# Designing a minibinder against a Venturia AA1-like protein

Target sequence: MVSFTTLFATVAATASIVAASPFTRPDPPTTSACGGSNDEVLKITDFFSRKYDGINIATLGFNISATNGGELNFRCAPYDPAIDATAAQFEDKRVYFCAKDSSFSFSFENAANQLYLWQTIVTDTNILVGNGTIPNYCHAGGSSQTDMVCQQVADVNITMVQSA

Starting binder sequence: GEEDDDDEREFRLLTPAQRRFIREQREIVRAAMRSGDSGTEELMEIFQESVDSDFKRMVAERKAEKRQ

Predicted structure:
């Protein structure tokens, strides 16, 4: 069980870090103790991944938003706090922060298309966890014969529950 | 123990910001795991290991910087 940390995506100079996304959304404000209240159900949209070798994910990203009228809405990408930057290489099943100073972390299991989420609630010393399968469709990416881009085909709701 | 001494020595290599980050993550994980809910225990173990891995990788980056 391995985690190497999240890639930060709060650096404005990284506006193009979501390679397959048709547009770059700004990261949300980092969660605040009062405004970052945890919705029980989060919606995952605009997931993409790119596999230059057709097998291993090289880059990925997705949006997390609230489902009950909350204001949470941000782009998640693999932030690595050890280098204070977007991870140089995505590693399957490794836990990343969604962005610098984000309360959200994630891992993705490529073989099952399974997304795992953690949300730390600092003021309550609590961690919420959830997971869900991301239905996606892959097609030629165009940079080589093996290049593939995989894009989400249906919204996914993930129920977050209090941790152990 | 000797493991405590090694951890403490490595912890001192981190910047003040990195030390605060690791302390906060460890405390949140410790507090969150008190309930022992089996439905989430595996995911929490994964997260705990990720915090330890972050620490070790931060230390490795600091050691690499000091060799220059």
């Amino acid at each position: 069980m391995v985690s190497f940390t999240t890639l930060f995506a709060t650096v404005a100079a990284t506006a193009s870090i979501v390679a397959a996304s048709p547009f770059t959304r700004p990261d949300p404000p980092t969660t605040s103790a009062c405004g970052g209240s945890n919705d029980e159900v989060l919606k995952i949209t605009d997931f993409f991944s790119r596999k230059y070798d057709g097998i291993n994910i090289a880059t990925l990203g997705f949006n997390i938003s609230a489902t009950n009228g909350g204001e949470l809405n941000f782009r998640c990408a693999p932030y690595d706090p050890a280098i204070d930057a977007t991870a140089a290489q995505f590693e399957d099943k490794r836990v990343y922060f969604c962005a610098k100073d984000s309360s959200f972390s994630f891992s993705f299991e490529n073989a099952a298309n399974q997304l795992y989420l953690w949300q730390t609630i600092v003021t309550d010393t609590n961690i919420l966890v959830g997971n869900g399968t991301i239905p996606n469709y892959c097609h030629a990416g165009g940079s080589s014969q093996t290049d593939m881009v995989c894009q989400q085909v249906a919204d996914v709701n993930i129920t977050m529950v209090q941790s152990a | 123990g000797e493991e405590d001494d090694d951890d403490e020595r490595e912890f001192r290599l981190l910047t003040p910001a990195q030390r605060r980050f690791i302390r906060e993550q460890r405390e949140i994980v410790r507090a969150a795991m008190r309930s022992g809910d089996s439905g989430t225990e595996e995911l929490m173990e994964i997260f705990q290991e990720s915090v330890d891995s972050d620490f070790k990788r931060m230390v490795a980056e600091r050691k690499a910087e000091k060799r220059q």

The target was an AA1-like domain-containing protein from Venturia, possibly a single domain of it, and the binder was a 68-residue minibinder. All structures and binding outcomes described here are computational predictions, and none comes from an assay.

The site centred on target strands bearing Tyr116, Trp118, Thr120, Ile127 and Val129. Around them lay a loop from Asp80 to Ile83, the neighbouring Val95 and Phe97, and the tail at Ser163 and Ala164. The binder faced this largely hydrophobic surface with helices 2 and 3 and the loop between them. Each design was made from, and compared with, the best one so far, called the template.

## Design 1: isoleucine 46 to leucine, aspartate 54 to alanine

These substitutions appeared to leave predicted affinity far lower. In helix 3 of the template, Ile46 rested on the target's Trp118 and Asp54 on its Pro81. The variant had no reliable docked position. Altered branching at 46 or a shorter side chain at 54 might have loosened the fit, but their effects could not be separated.

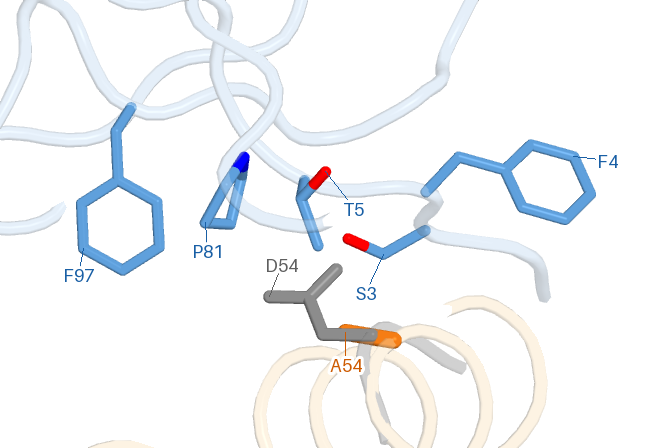
Aspartate 54 to alanine, laid onto the template's pose near target Pro81 and Phe97, with the old side chain gray, the new one orange and target residues blue. Only one of the repeated predictions is pictured each time, with dashes for its possible hydrogen bonds; the text counts only contacts that most of the models share.

## Design 2: leucine 43 to methionine, glutamate 61 to asparagine

The predicted binding outlook for this pair was positive, and the design became the template. Met43 kept leucine's contacts with the target's Tyr116, Trp118 and Val129, including a backbone hydrogen bond to Trp118, and its longer, flexible chain also reached Gly130. Further along helix 3, Glu61 had leaned on target Ile83, whereas the amide of Asn61 hydrogen-bonded to the backbone of Ala82. Binder Thr40 also gained a hydrogen bond to the target's Ser163 backbone. Either substitution could have supplied the benefit.

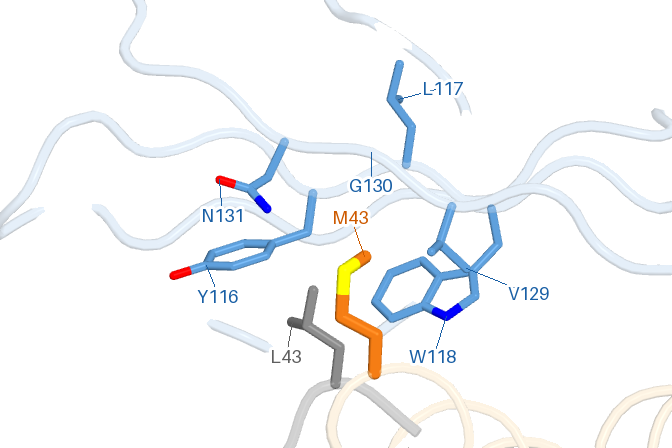
Leucine 43 to methionine, with target Tyr116, Trp118, Val129 and Gly130.

## Design 3: alanine 17 to valine, phenylalanine 21 to glutamine

Together these helix 2 substitutions made for a worse predicted binder. Position 17 had no lasting target contact as either residue. The ring of Phe21 had lain against the target's Pro81 and Phe97, which Gln21 only grazed, and binder Ile28 traded target Thr120 for Thr125. Replacing an aromatic ring with a polar amide on a hydrophobic patch was the likelier cause.

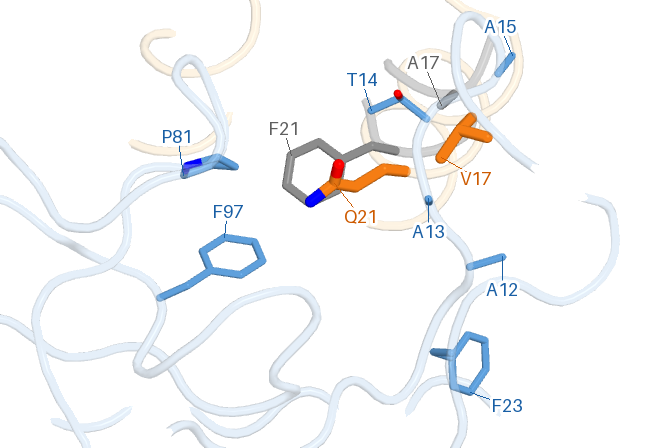
Phenylalanine 21 to glutamine and alanine 17 to valine, with target residues including Phe23, Pro81 and Phe97.

## Design 4: isoleucine 28 to glutamine, arginine 57 to tyrosine

With these substitutions, the binder was predicted to engage the target far less readily. Ile28 in helix 2 had nestled against the target's Thr120 and Ile127. Arg57 in helix 3 had touched Ala82 and formed a salt bridge with Asp80, despite the like charge of nearby target Arg94. No dependable pose emerged, perhaps because the design gave up both a hydrophobic contact and a charge pair.

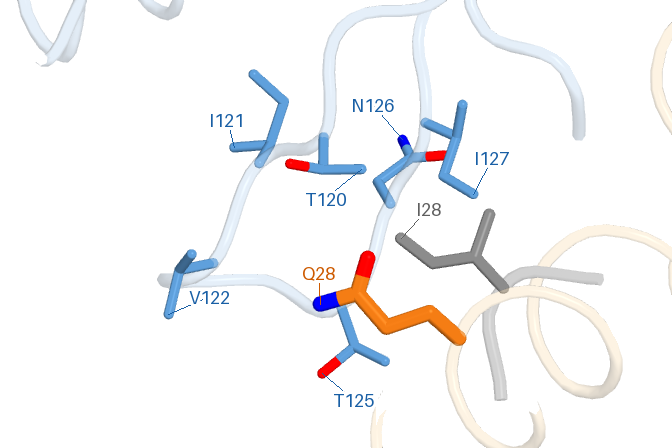
Isoleucine 28 to glutamine, with target Thr120, Val122 and Ile127.

## Design 5: phenylalanine 47 to methionine

This substitution seemed to lower predicted affinity. From helix 3, Phe47 spanned the target's Trp118, Thr120 and Ile127, while Met47 reached only Trp118. Methionine is also hydrophobic, so the loss suggested that the ring's broad, flat shape mattered.

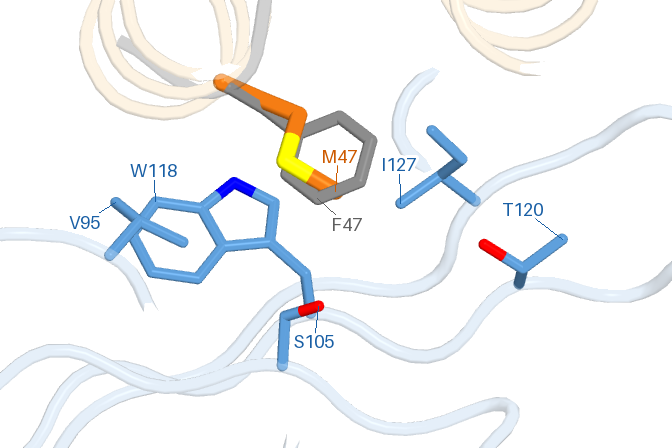
Phenylalanine 47 to methionine, with target Trp118, Thr120 and Ile127.

## Design 6: alanine 32 to isoleucine, asparagine 61 to glutamine

The computed outlook for these two substitutions was strongly negative. Ala32 in helix 2 had fitted against the target's Asn126 and Ile127. In the variant the binder shifted, and Ile32 merely brushed Trp118 and Ser163. Gln61, one methylene longer than asparagine, lost the hydrogen bond to target Ala82. Some new contacts formed, but binder Met44 left target Ile127 and Ser163. Crowding at 32 may have displaced the binder, although that substitution was never tested alone.

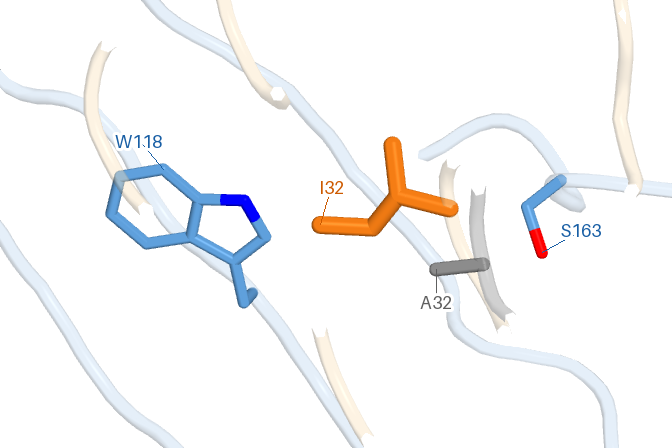
Alanine 32 to isoleucine, with the old binder laid onto the new pose beside target Trp118 and Ser163.

## Design 7: alanine 17 to glutamate

Glutamate at 17 made for an essentially unchanged binder in the prediction, and the template stayed. Neither side chain held a steady contact with the target, which probably explained why the added charge was tolerated.

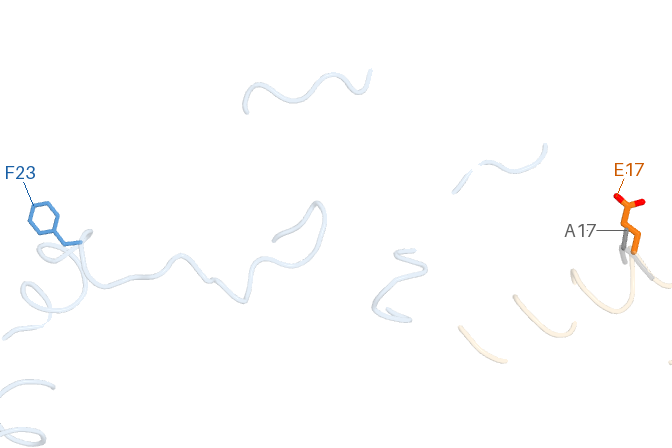
Alanine 17 to glutamate, with target Phe23.

## Design 8: methionine 44 to isoleucine

Carrying isoleucine at 44, the binder was expected to bind more readily, and this design became the template. The helix 3 residue met the target's Ile127 and Ser163 both before and after. Elsewhere, binder Ile28 gained target Thr125, and Ser35 replaced Thr40 as the hydrogen-bond partner of the Ser163 backbone. The stiffer, branched side chain may have seated the helices better, though its own contacts did not explain the gain.

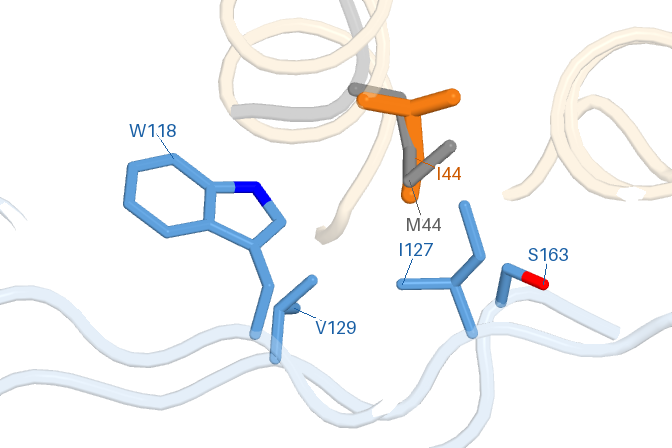
Methionine 44 to isoleucine, with target Trp118, Ile127, Val129 and Ser163.

## Design 9: alanine 31 to lysine, aspartate 54 to isoleucine

This pair appeared to raise predicted affinity, and both substitutions entered the template. Ala31 in helix 2 had simply touched target Thr125. Lys31 kept that contact and hydrogen-bonded to the backbone of Asp124 and Thr125, as a long side chain ending in an amine can.

Asp54 had lain on target Pro81, close to the like-charged Asp80. Ile54 removed that presumed repulsion and covered both Pro81 and Ala82. Binder Phe47 also gained target Phe97 and Asp37 gained Ser163, while Gln25 and Ala32 lost contacts. Both substitutions made chemical sense, and neither could be credited alone.

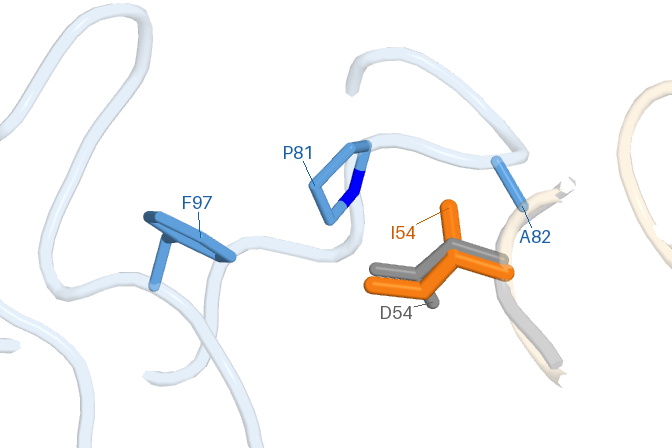
Aspartate 54 to isoleucine, with target Pro81, Ala82 and Phe97.

## Design 10: phenylalanine 47 to methionine

On the updated template, the predicted outlook for methionine at 47 was strongly negative. Phe47 now linked the target's Phe97 with Trp118, Thr120 and Ile127, and without it no credible pose was found. The ring had apparently become still more central to the fit.

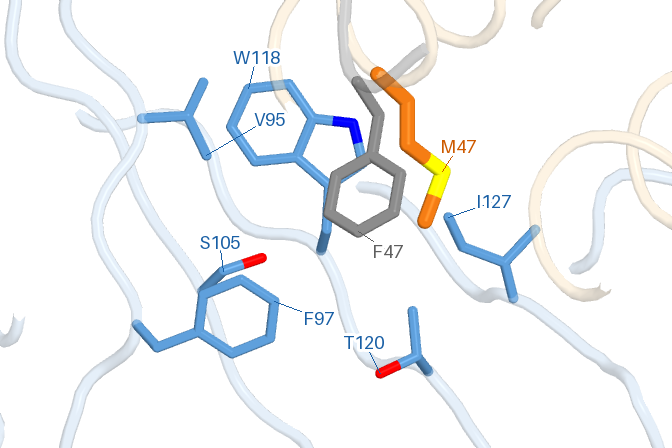
Phenylalanine 47 to methionine, laid onto the template's pose among target Phe97, Trp118, Thr120 and Ile127.

## Design 11: isoleucine 46 to methionine

This substitution made for about the same predicted binding and was not kept. Met46 retained isoleucine's contact with target Trp118 and extended to Tyr116, while binder Asp37 lost Ser163. The extra reach brought no evident net benefit.

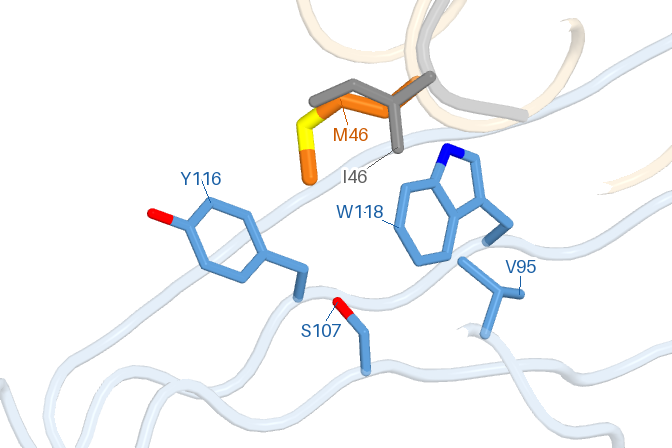
Isoleucine 46 to methionine, with target Tyr116 and Trp118.

## Design 12: threonine 40 to valine, asparagine 61 to arginine

Bearing these substitutions, the binder was predicted to bind less readily. In the loop, Val40 kept threonine's contacts with the target's Val129 and Ser163 and added Val161. Arg61 lay against target Ile83 and gave up asparagine's hydrogen bond to Ala82, and binder Lys31 lost its bond to the Thr125 backbone. The missing polar interactions may have outweighed the extra packing.

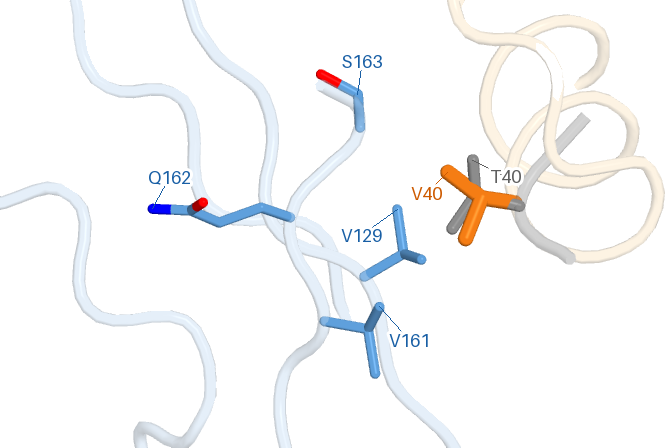
Threonine 40 to valine, with target Val129, Val161 and Ser163.

## Design 13: phenylalanine 47 to methionine, serine 53 to aspartate

These helix 3 substitutions seemed to leave predicted affinity much lower. Ser53 had made no steady contact, and Asp53 formed a salt bridge with target Arg94. However, Met47 touched only Val95 and Trp118, losing Phe97, Thr120 and Ile127. The binder shifted, pulling its Glu24 and Ile28 off target Val122. The new charge pair evidently did not make up for the missing ring.

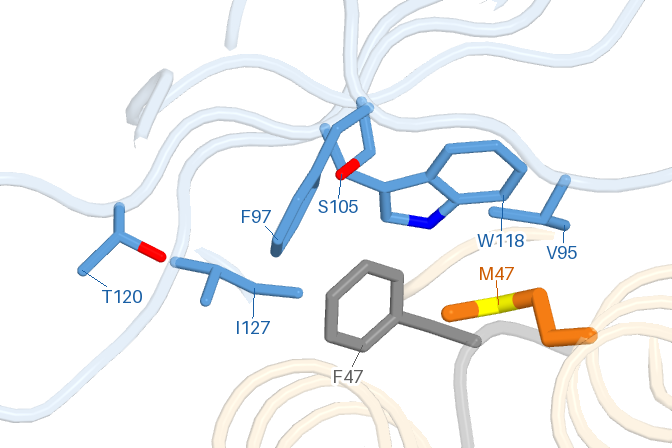
Phenylalanine 47 to methionine, with target Val95, Phe97, Trp118, Thr120 and Ile127.

## Design 14: glycine 36 to serine

The computed outlook for serine at 36 was roughly neutral, so the template stood. Gly36 in the loop had no steady contact, and Ser36 only skimmed target Ser163. Binder Asp37 swapped its packing on Ser163 for a hydrogen bond between backbones, Gln25 and Ala32 regained contacts, and Lys31 lost its bond to target Thr125. These small changes may have cancelled out.

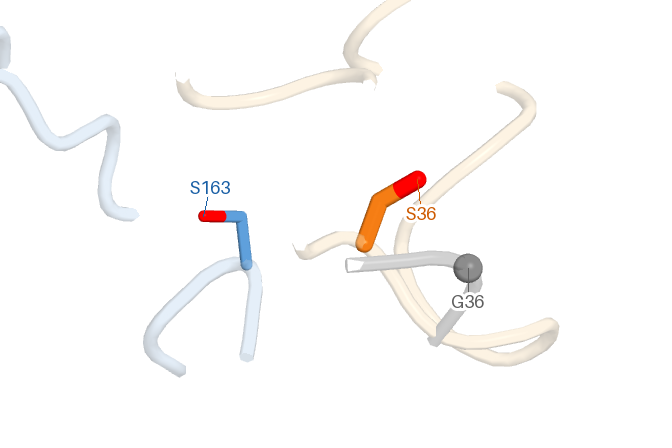
Glycine 36 to serine, with target Ser163.

## Design 15: threonine 40 to tyrosine, phenylalanine 47 to leucine

This combination made for a worse predicted binder. Tyr40 kept target Val129 but exchanged Ser163 for Val161. Leu47 held only Trp118 of the ring's former partners, and the binder's Glu24 and Ile28 again lost target Val122. The resemblance to the methionine designs pointed to position 47, though the bulky tyrosine could also have contributed.

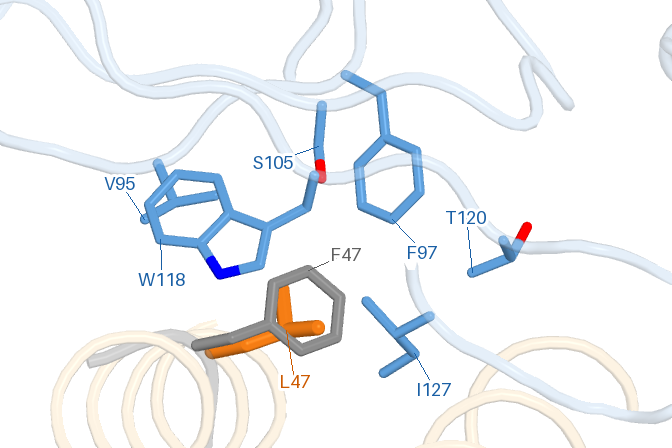
Phenylalanine 47 to leucine, with target Phe97, Trp118, Thr120 and Ile127.

## Design 16: threonine 40 to valine

With valine at 40 as its only substitution, the binder was expected to bind less readily. Val40 again added target Val161 to Val129 and Ser163, but binder Met43 lost target Gly130 and Lys31 lost its hydrogen bond to Thr125. Valine resembles threonine in shape but lacks its hydroxyl, which may have helped position the loop. The contacts did not settle the cause, but this result showed that arginine at 61 was not needed to explain design 12.

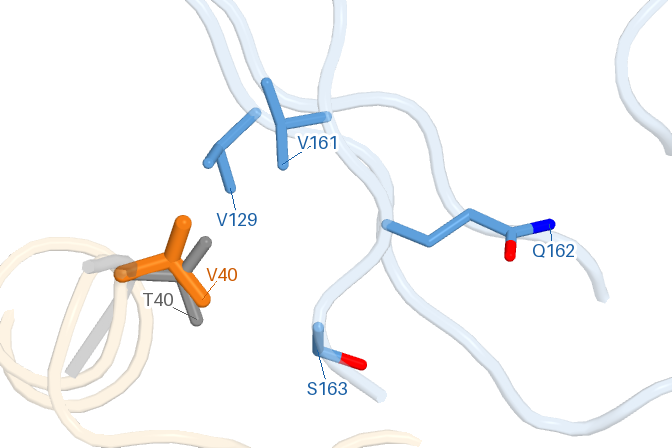
Threonine 40 to valine, with target Val129, Val161, Gln162 and Ser163.

## The final design and the target's preferences

Design 9 was the best overall, with a confidently modelled interface and far better predicted binding than the start. It carried alanine 31 to lysine, leucine 43 to methionine, methionine 44 to isoleucine, aspartate 54 to isoleucine and glutamate 61 to asparagine.

Final binder sequence: GEEDDDDEREFRLLTPAQRRFIREQREIVRKAMRSGDSGTEEMIEIFQESVDSIFKRMVANRKAEKRQ

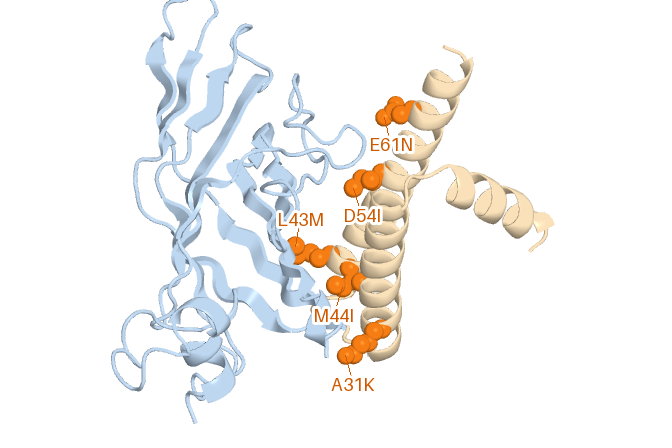
The whole final complex, with the target pale blue, the binder pale orange and the side chains that differ from the start as orange spheres.

The predictions favored a hydrophobic centre built on binder Phe47, whose ring spanned the target's Phe97, Trp118, Thr120 and Ile127. Isoleucine was preferred to methionine at 44, and either suited 46. Evidence from paired substitutions also supported an aromatic ring at 21, hydrophobic side chains at 28, 43 and 54, and a small residue at 32.

Around that centre, the favored design placed Lys31 and Asn61 where they could hydrogen-bond to the target's backbone, paired Arg57 with target Asp80, and kept Thr40 in the loop. Binder positions 17 and 36 showed some tolerance. The predictions argued most clearly against losing the ring at 47 or putting valine at 40. More tentatively, they disfavored glutamine at 21 or 28, bulk at 32, longer side chains at 61, and a negative charge facing the target's Asp80.